A nanobody against a Dabb family protein

The starting design is a nanobody that sits on a largely helical face of its target, a Dabb family protein from a Chloroflexia bacterium. All structures and binding outcomes here are computed, and none has been measured. Residues are numbered sequentially along each chain, not by an antibody scheme.

Target sequence: MVIHTVFFRYRSTATPDQIDEVQSAIAGLVERVPGVGRFQAGGNVSPEAGSHGHGYDWGFVMTFPDLAARDAYIAHPDYSAAAALVEPVVEAAMVFDIGA

Starting design: QVQLVESGGGLVQAGGSLRLSCAASGYTSNIIVLGWFRQAPGKEREGVAAMSIEYGTKLYADSVKGRFTISRDKGKNTVYLQMDSLKPEDTATYYCAALVGGPGGLYKLQWGQGTQVTVSS

Co-folded model of the target and the binder:
């Protein structure tokens, strides 16, 4: 099992509407792309966010049965469409895939 | 920056075949996915086929499965779309697209200029 963990740091120019569109696009991938297991997303609620969060405001977790399923998700055209919406709104993304 | 150049479009009768090519040049080492989208007049651009560069995973839209085949020349950064058993519904502008790694850990989607495919009945 692969636990695909992603954090976003939004650009200072990002509007609430743009952020909503990005978050909706990510959630929509779960519905449209086969092989996504569990999905959970939310804001950074850590009390340490100011000192240890490094500006990452929002994140999500997706599970895949294996690396092949995770690669198929990245290669899916709907992923590419979502990436195009993300790029102008998000300044940086951290990706950390946990093997379980 | 990656540059994408499509070729191979044209007019073909229903039931016929075409082979599209997309040559990628420039900083191609950061390409993660190469693929094809299409757009008919008055419709949204839709994904047709895609290929992961590192692992070779191939994906197809349901409407083209069994009729279209994506492939690539290893070492040339050229991707092909073999389109068989063409239907009038396949008429569209076909765009090559690259998903490219960029700054900040983000991916950018880059487009070619498009090539017209017209399938006559």
């Amino acid at each position: 099992m692969v636990i695909h963990t992603v954090f976003f740091r939004y650009r200072s120019t990002a509007t609430p509407d743009q952020i909503d569109e990005v978050q909706s696009a990510i959630a929509g991938l779960v519905e449209r792309v086969p092989g996504v297991g569990r999905f959970q997303a939310g804001g950074n609620v850590s009390p340490e966010a100011g000192s240890h969060g490094h500006g990452y405001d929002w994140g999500f977790v997706m599970t895949f049965p294996d690396l092949a399923a995770r690669d198929a998700y990245i290669a899916h055209p709907d992923y590419s469409a979502a990436a195009a919406l993300v790029e102008p709104v998000v300044e940086a993304a951290m990706v950390f895939d946990i093997g379980a | 920056q990656v540059q994408l150049v499509e070729s191979g479009g044209g007019l073909v009768q229903a039931g016929g075949s075409l082979r599209l090519s997309c040559a990628a040049s420039g900083y191609t080492s950061n390409i993660i996915v190469l693929g094809w989208f299409r757009q008919a007049p008055g419709k949204e651009r839709e994904g047709v086929a895609a290929m992961s560069i590192e692992y070779g995973t191939k994906l197809y839209a349901d409407s083209v499965k069994g009729r279209f085949t994506i492939s690539r020349d290893k070492g040339k950064n050229t991707v092909y779309l073999q389109m068989d058993s063409l239907k009038p519904e396949d008429t569209a502008t076909y765009y090559c697209a690259a998903l490219v790694g960029g700054p900040g850990g983000l991916y950018k989607l880059q487009w070619g200029q498009g090539t017209q495919v017209t399938v006559s009945s």

All three binding loops take part. In CDR1, Val33 rests on target Ala75. In CDR2, Ser52, Tyr55 and Thr57 surround target Asp71, while Ala50 joins framework Phe37 against target Pro77. CDR3 lies along the helix bearing target Tyr79 and reaches a strand, where Gly104 makes a backbone hydrogen bond with target Ala93. Each trial mutates the current lead, the best binder so far, and is compared with it.

In trial 1, incorporating Leu59Phe/Gly104Glu is predicted to boost affinity, and both mutations carry forward. In CDR2, Leu59 touches target Ala72, Ala75 and His76, whereas Phe59 lies against His76 and Pro77, whose rings are natural partners for an aromatic side chain. Glu104 keeps the backbone bond and adds contact with target Ala92. Either mutation could supply the gain.

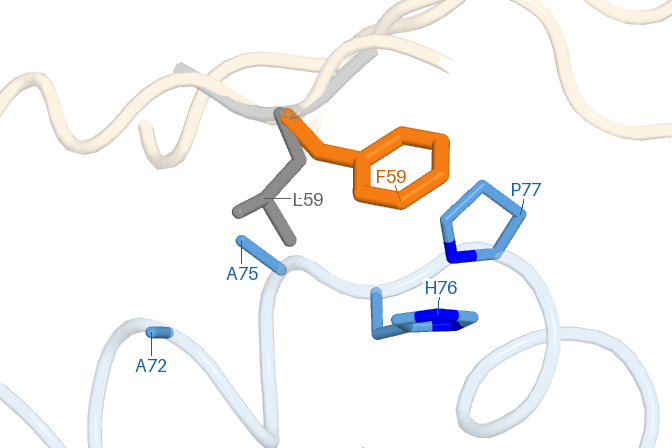
Leu59Phe beside target Ala72, Ala75, His76 and Pro77, with the old side chain gray, the new one orange and target residues blue. These views use one predicted model apiece and draw its polar contacts as dashes; a bond that most other predictions lack is treated as absent in the text.

In trial 2, Ser52Phe/Leu106Gly is very harmful to predicted binding. The variant has no reliable placement on the target, so explanations are tentative. Phenylalanine lacks the hydroxyl that bonds to target Asp71, and glycine removes the CDR3 side chain covering target Val90 and Glu91.

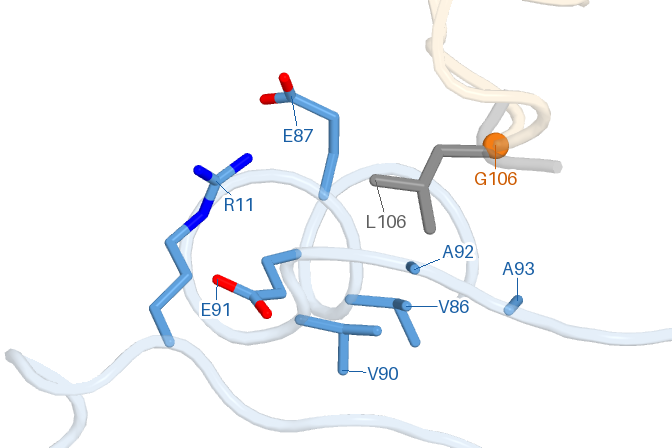
Leu106Gly, laid onto the earlier design's pose, near target Val90, Glu91 and Ala92.

For Val33Ile/Leu99Tyr, trial 3, the prediction is much weaker binding. In the current lead, Val33 fits against target Ile74 and Ala75, and Leu99 of CDR3 against target Tyr79 and Ser80. Larger residues may crowd these spots, but the new contacts are too uncertain to tell.

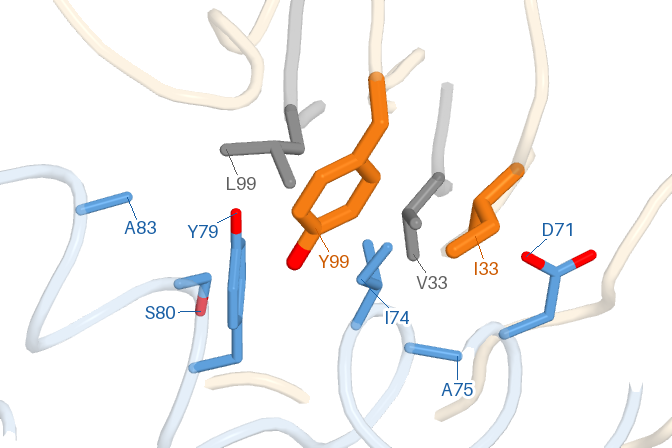
Val33Ile and Leu99Tyr near target Ile74, Ala75, Tyr79 and Ser80.

The Phe59His/Leu99Gly variant of trial 4 is dropped, with far worse computed binding and no dependable pose. A more polar ring beside target His76 and Pro77, and no side chain beside target Tyr79, plausibly mean less hydrophobic burial.

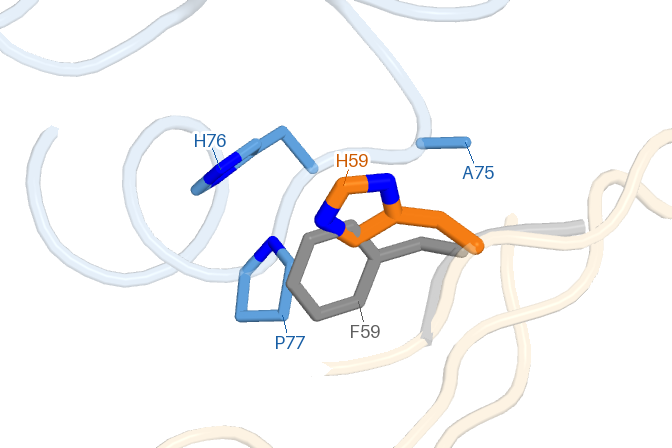
Phe59His, laid onto the earlier design's pose, near target Ala75, His76 and Pro77.

In trial 5, Tyr55Gly/Lys108Arg renders the modeled binder less sticky. Arginine touches target Glu87 from CDR3 as lysine does, but Gly55 only grazes target Asp71. The missing tyrosine ring is the likelier cause.

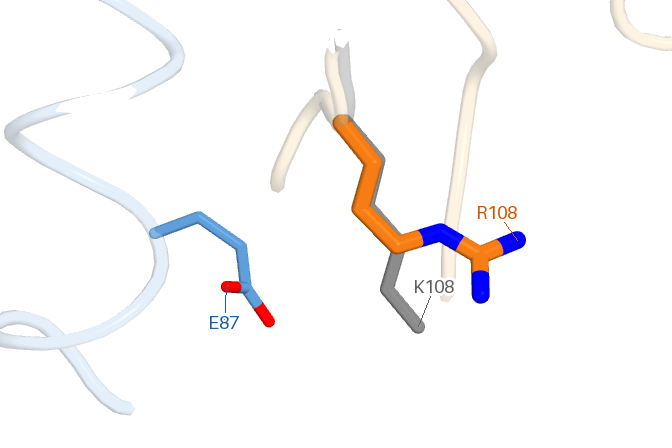
Lys108Arg beside target Glu87.

Incorporating Glu54Ser/Leu99Ile/Glu104Asp in trial 6 is expected to reduce affinity sharply, and the pose becomes uncertain. Glu54 in CDR2 has no steady contact to lose, and Glu104 bonds through its backbone. Suspicion falls on Ile99, which branches closer to the backbone than leucine and may fit target Tyr79 and Ser80 poorly.

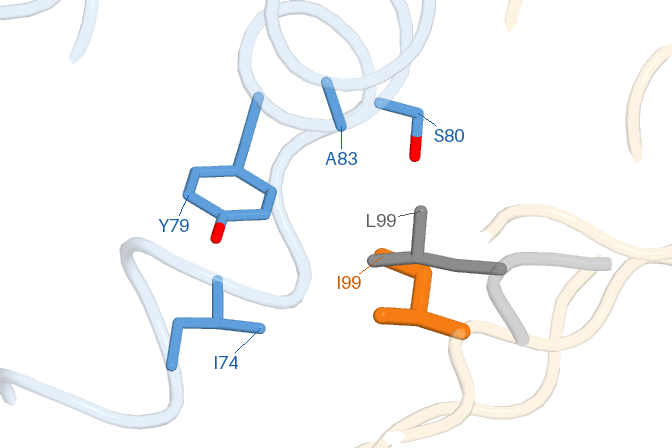
Leu99Ile near target Ile74, Tyr79, Ser80 and Ala83.

In trial 7, Glu54Ser/Tyr107Ile/Leu109Asn benefits predicted binding and becomes the current lead. Ser54 gains a hydrogen bond to target Asp71 and removes a negative charge near that acid. In CDR3, Ile107 preserves the contact with target Tyr79, while Asn109 trades leucine's packing against target Ser80 and Ala84 for hydrogen bonds to the side chain and backbone of Ser80. Binder Tyr55 also gains a backbone bond to Asp71 and touches target Leu67, as Thr57 loses its bond. Better polar pairing is a reasonable reading, though no single mutation can claim it.

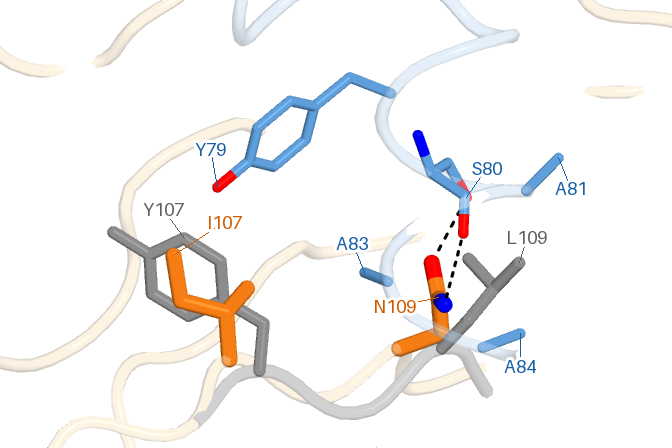
Tyr107Ile and Leu109Asn near target Tyr79, Ser80 and Ala84.

For Ala50Arg/Tyr55Glu/Leu99Ile, trial 8, computed binding is greatly weakened, with no trustworthy placement. Arginine may be too large where Ala50 meets target Ala75, Glu55 would bring a like charge toward target Asp71, and Leu99 is again replaced.

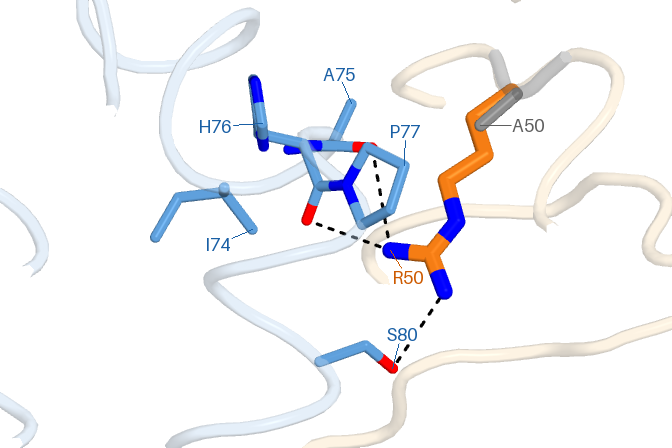
Ala50Arg near target Ile74, Ala75, His76 and Pro77.

The Tyr55Ser/Leu106Gly variant of trial 9 is set aside, as it is predicted to bind worse. Ser55 bonds to target Asp71, but the ring's packing is gone, and binder Ser52 and Ser54 lose their own bonds to that acid. Gly106 gives up leucine's hold on target Val90, Glu91 and Ala92.

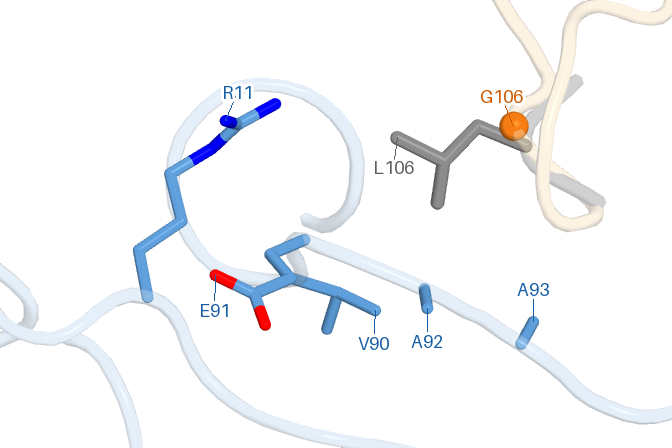
Leu106Gly near target Val90, Glu91 and Ala92.

In trial 10, Val33Ile/Ile107Leu/Lys108His makes the modeled binder far less sticky. Ile33 and Leu107 keep the same partners, but His108 hardly reaches target Glu87, and lysine's salt bridge disappears, as one would expect with a shorter, mostly neutral residue. Binder Tyr55 also loses its backbone bond and Leu99 leaves target Ser80, suggesting a wider shift.

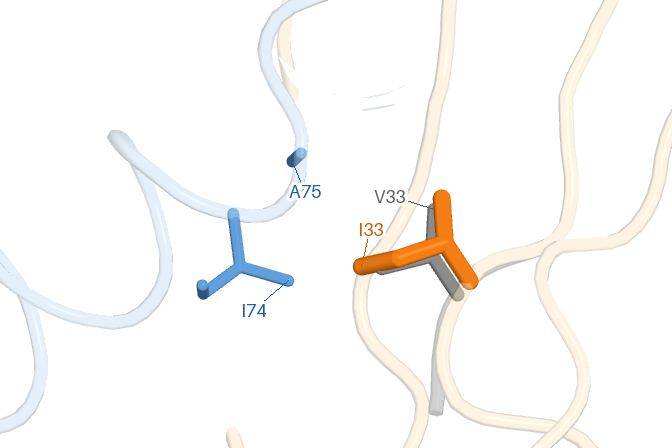
Val33Ile beside target Ile74 and Ala75.

Incorporating Ser52Arg/Phe59Met/Glu104Trp in trial 11 is predicted to cut affinity severely. No clear pose emerges. Extra bulk beside target Asp71 and Ala92, or loss of the ring against target His76 and Pro77, could be responsible.

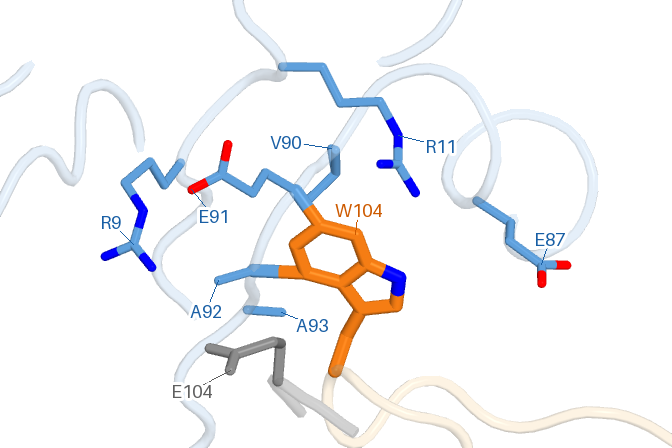
Glu104Trp near target Arg9, Arg11, Ala92 and Ala93.

In trial 12, Phe59Tyr/Leu99Tyr does great harm to computed binding. Tyr59 retains phenylalanine's partners, but Tyr99 loses target Tyr79 and keeps only Ser80. Further along CDR3, Leu106 leaves target Glu91 and the Lys108 salt bridge breaks, so the larger residue at 99 may be displacing the loop.

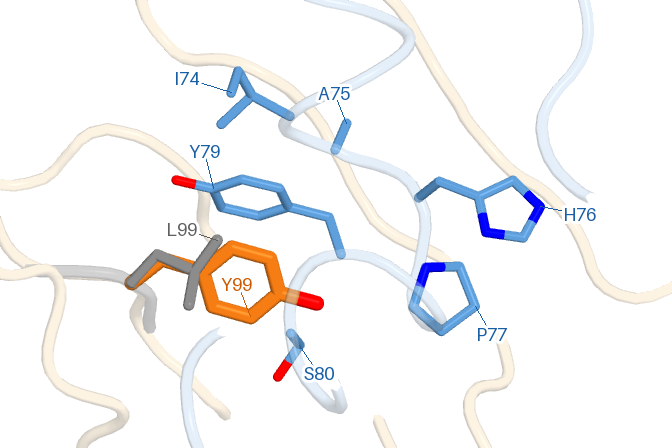
Leu99Tyr near target Pro77, Tyr79 and Ser80.

For Ser52Ala/Tyr55Phe, trial 13, the prediction is weaker binding. Each mutation removes a hydroxyl. Ala52 still touches target Asp71 but no longer bonds to it, and Phe55 keeps target Leu67 while losing both its packing and its backbone bond with Asp71. A new contact between binder Phe59 and target Ala75 evidently does not compensate.

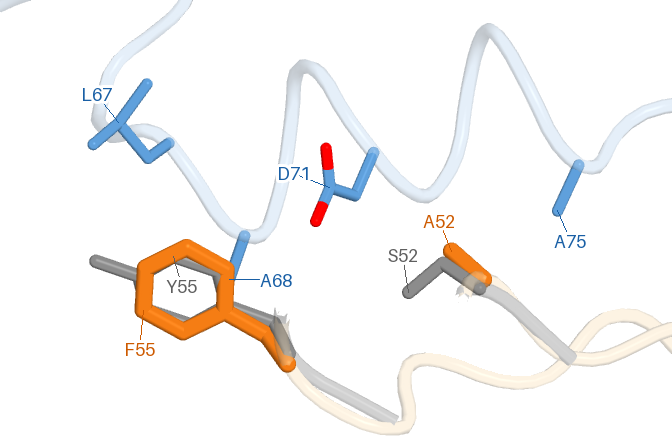
Ser52Ala and Tyr55Phe near target Leu67, Ala68, Asp71 and Ala75.

The Ile32Leu/Tyr55Ile/Phe59Gly variant of trial 14 is dropped, with far poorer predicted binding and no settled position. Ile32 in CDR1 only brushes target Ile74, so the likelier cost is losing the CDR2 rings that cover target Leu67, Asp71, His76 and Pro77.

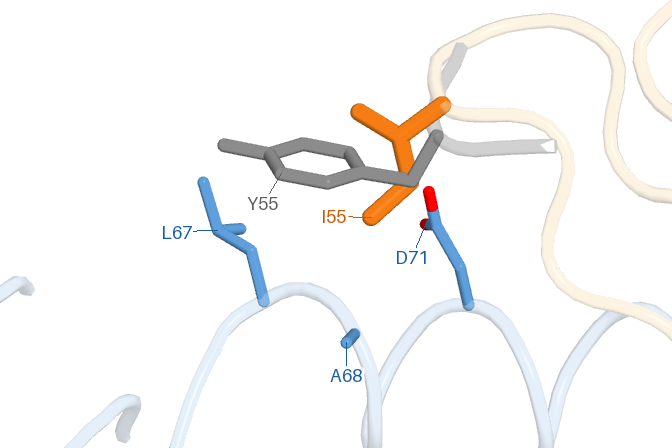
Tyr55Ile near target Leu67, Ala68 and Asp71.

In trial 15, Glu104Asn/Asn109Tyr leaves the modeled binder much less sticky. Asn104 reproduces glutamate's contacts, though without its charge. Tyr109 leans on target Tyr79 and Ser80 but forfeits asparagine's hydrogen bonds, and binder Tyr55, Thr57 and Leu99 each lose a contact. The large ring may be unseating the binder.

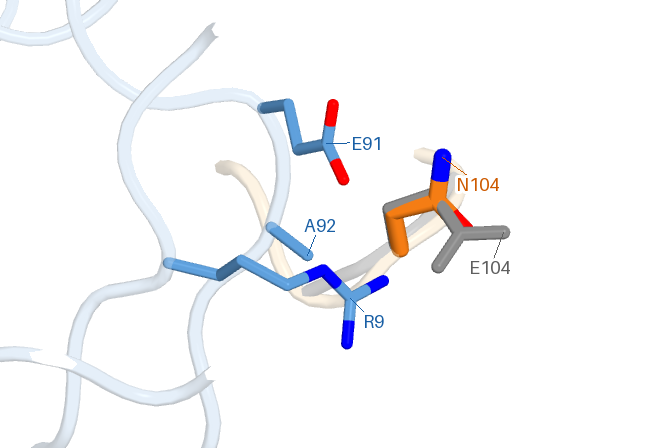
Glu104Asn near target Arg9, Glu91 and Ala92.

Incorporating Tyr55His/Thr57Ala in trial 16 is expected to leave affinity about the same, so the current lead stays. Like tyrosine, histidine lays a ring against target Leu67 and Asp71, and its hydrogen bond to Asp71 may offset the one binder Ser52 loses. Ala57 keeps threonine's contacts with target Asp71 and Ala72.

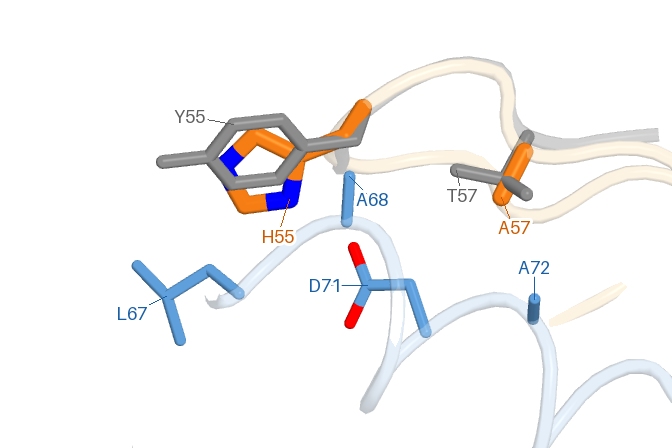
Tyr55His and Thr57Ala near target Leu67, Ala68, Asp71 and Ala72.

In trial 17, Val33Tyr/Tyr55Ser/Phe59Met is very damaging to predicted binding. The new contacts cannot be read reliably, but tyrosine may overfill the space at target Ile74 and Ala75, and CDR2 again loses its rings.

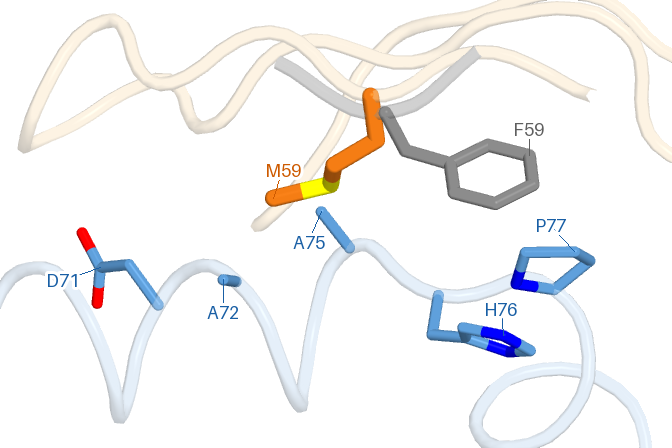
Phe59Met, laid onto the earlier design's pose, near target Ala75, His76 and Pro77.

For Thr57Lys/Glu104Asp, trial 18, the prediction is improved binding, and both mutations are kept. Lys57 retains target Asp71 and Ala72 and extends to Ala68, and its positive charge may suit the nearby acid. Asp104 loses target Ala92 but holds the backbone bond to Ala93. Binder Ser54 loses its hydrogen bond and Leu106 keeps only target Val90, so the contacts explain the gain only partly. Since Ser54 and Asp104 are tolerated together here, Leu99Ile becomes a stronger suspect for trial 6.

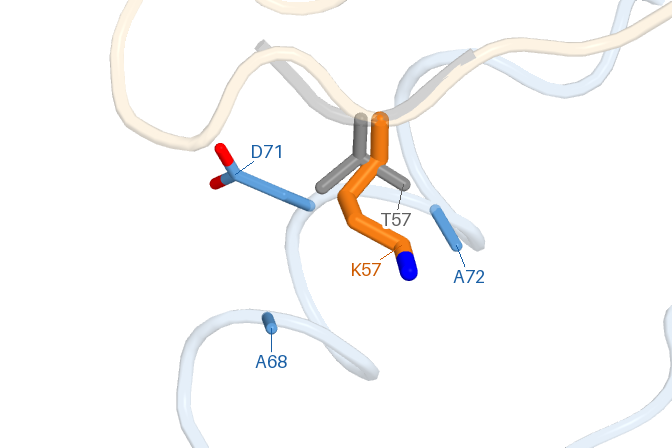
Thr57Lys near target Ala68, Asp71 and Ala72.

This variant is the best design overall, differing from the start by Glu54Ser/Thr57Lys/Leu59Phe/Gly104Asp/Tyr107Ile/Leu109Asn. It is predicted to bind far better than the starting design, and its interface is modeled with confidence.

Final design: QVQLVESGGGLVQAGGSLRLSCAASGYTSNIIVLGWFRQAPGKEREGVAAMSISYGKKFYADSVKGRFTISRDKGKNTVYLQMDSLKPEDTATYYCAALVGGPDGLIKNQWGQGTQVTVSS

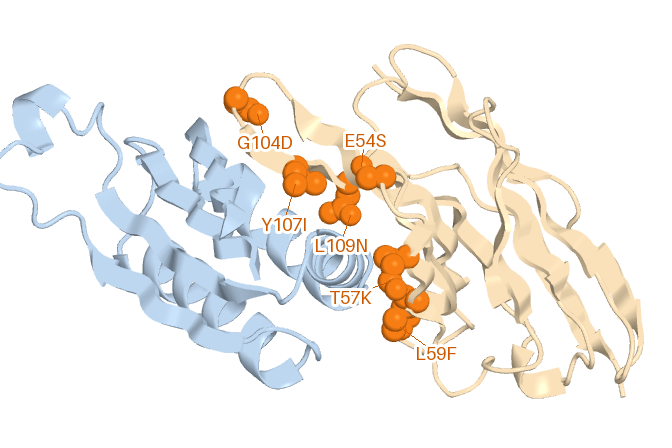
The whole final complex, with the target pale blue, the binder pale orange and side chains that differ from the start as orange spheres.

The predictions favor a binder that surrounds target Asp71 with a small hydrogen-bond donor at 52, a polar ring such as tyrosine or histidine at 55, and lysine at 57. Along the helical face, they favor closely sized hydrophobic residues: Val33 on target Ile74 and Ala75, Phe37 and Phe59 around target Pro77, and Leu99 and Ile107 on target Tyr79. CDR3 completes the interface with Asn109 bonding to target Ser80, Lys108 beside target Glu87, Leu106 on target Val90, and an acidic residue at 104 whose backbone pairs with target Ala93.

They disfavor extra bulk at binder positions 33, 50, 52 and 109, glycine in place of packing side chains, and replacement of Phe59 or Leu99, even by close relatives. Because every trial combines mutations, these preferences are inferred from recurring patterns, and none is established in isolation.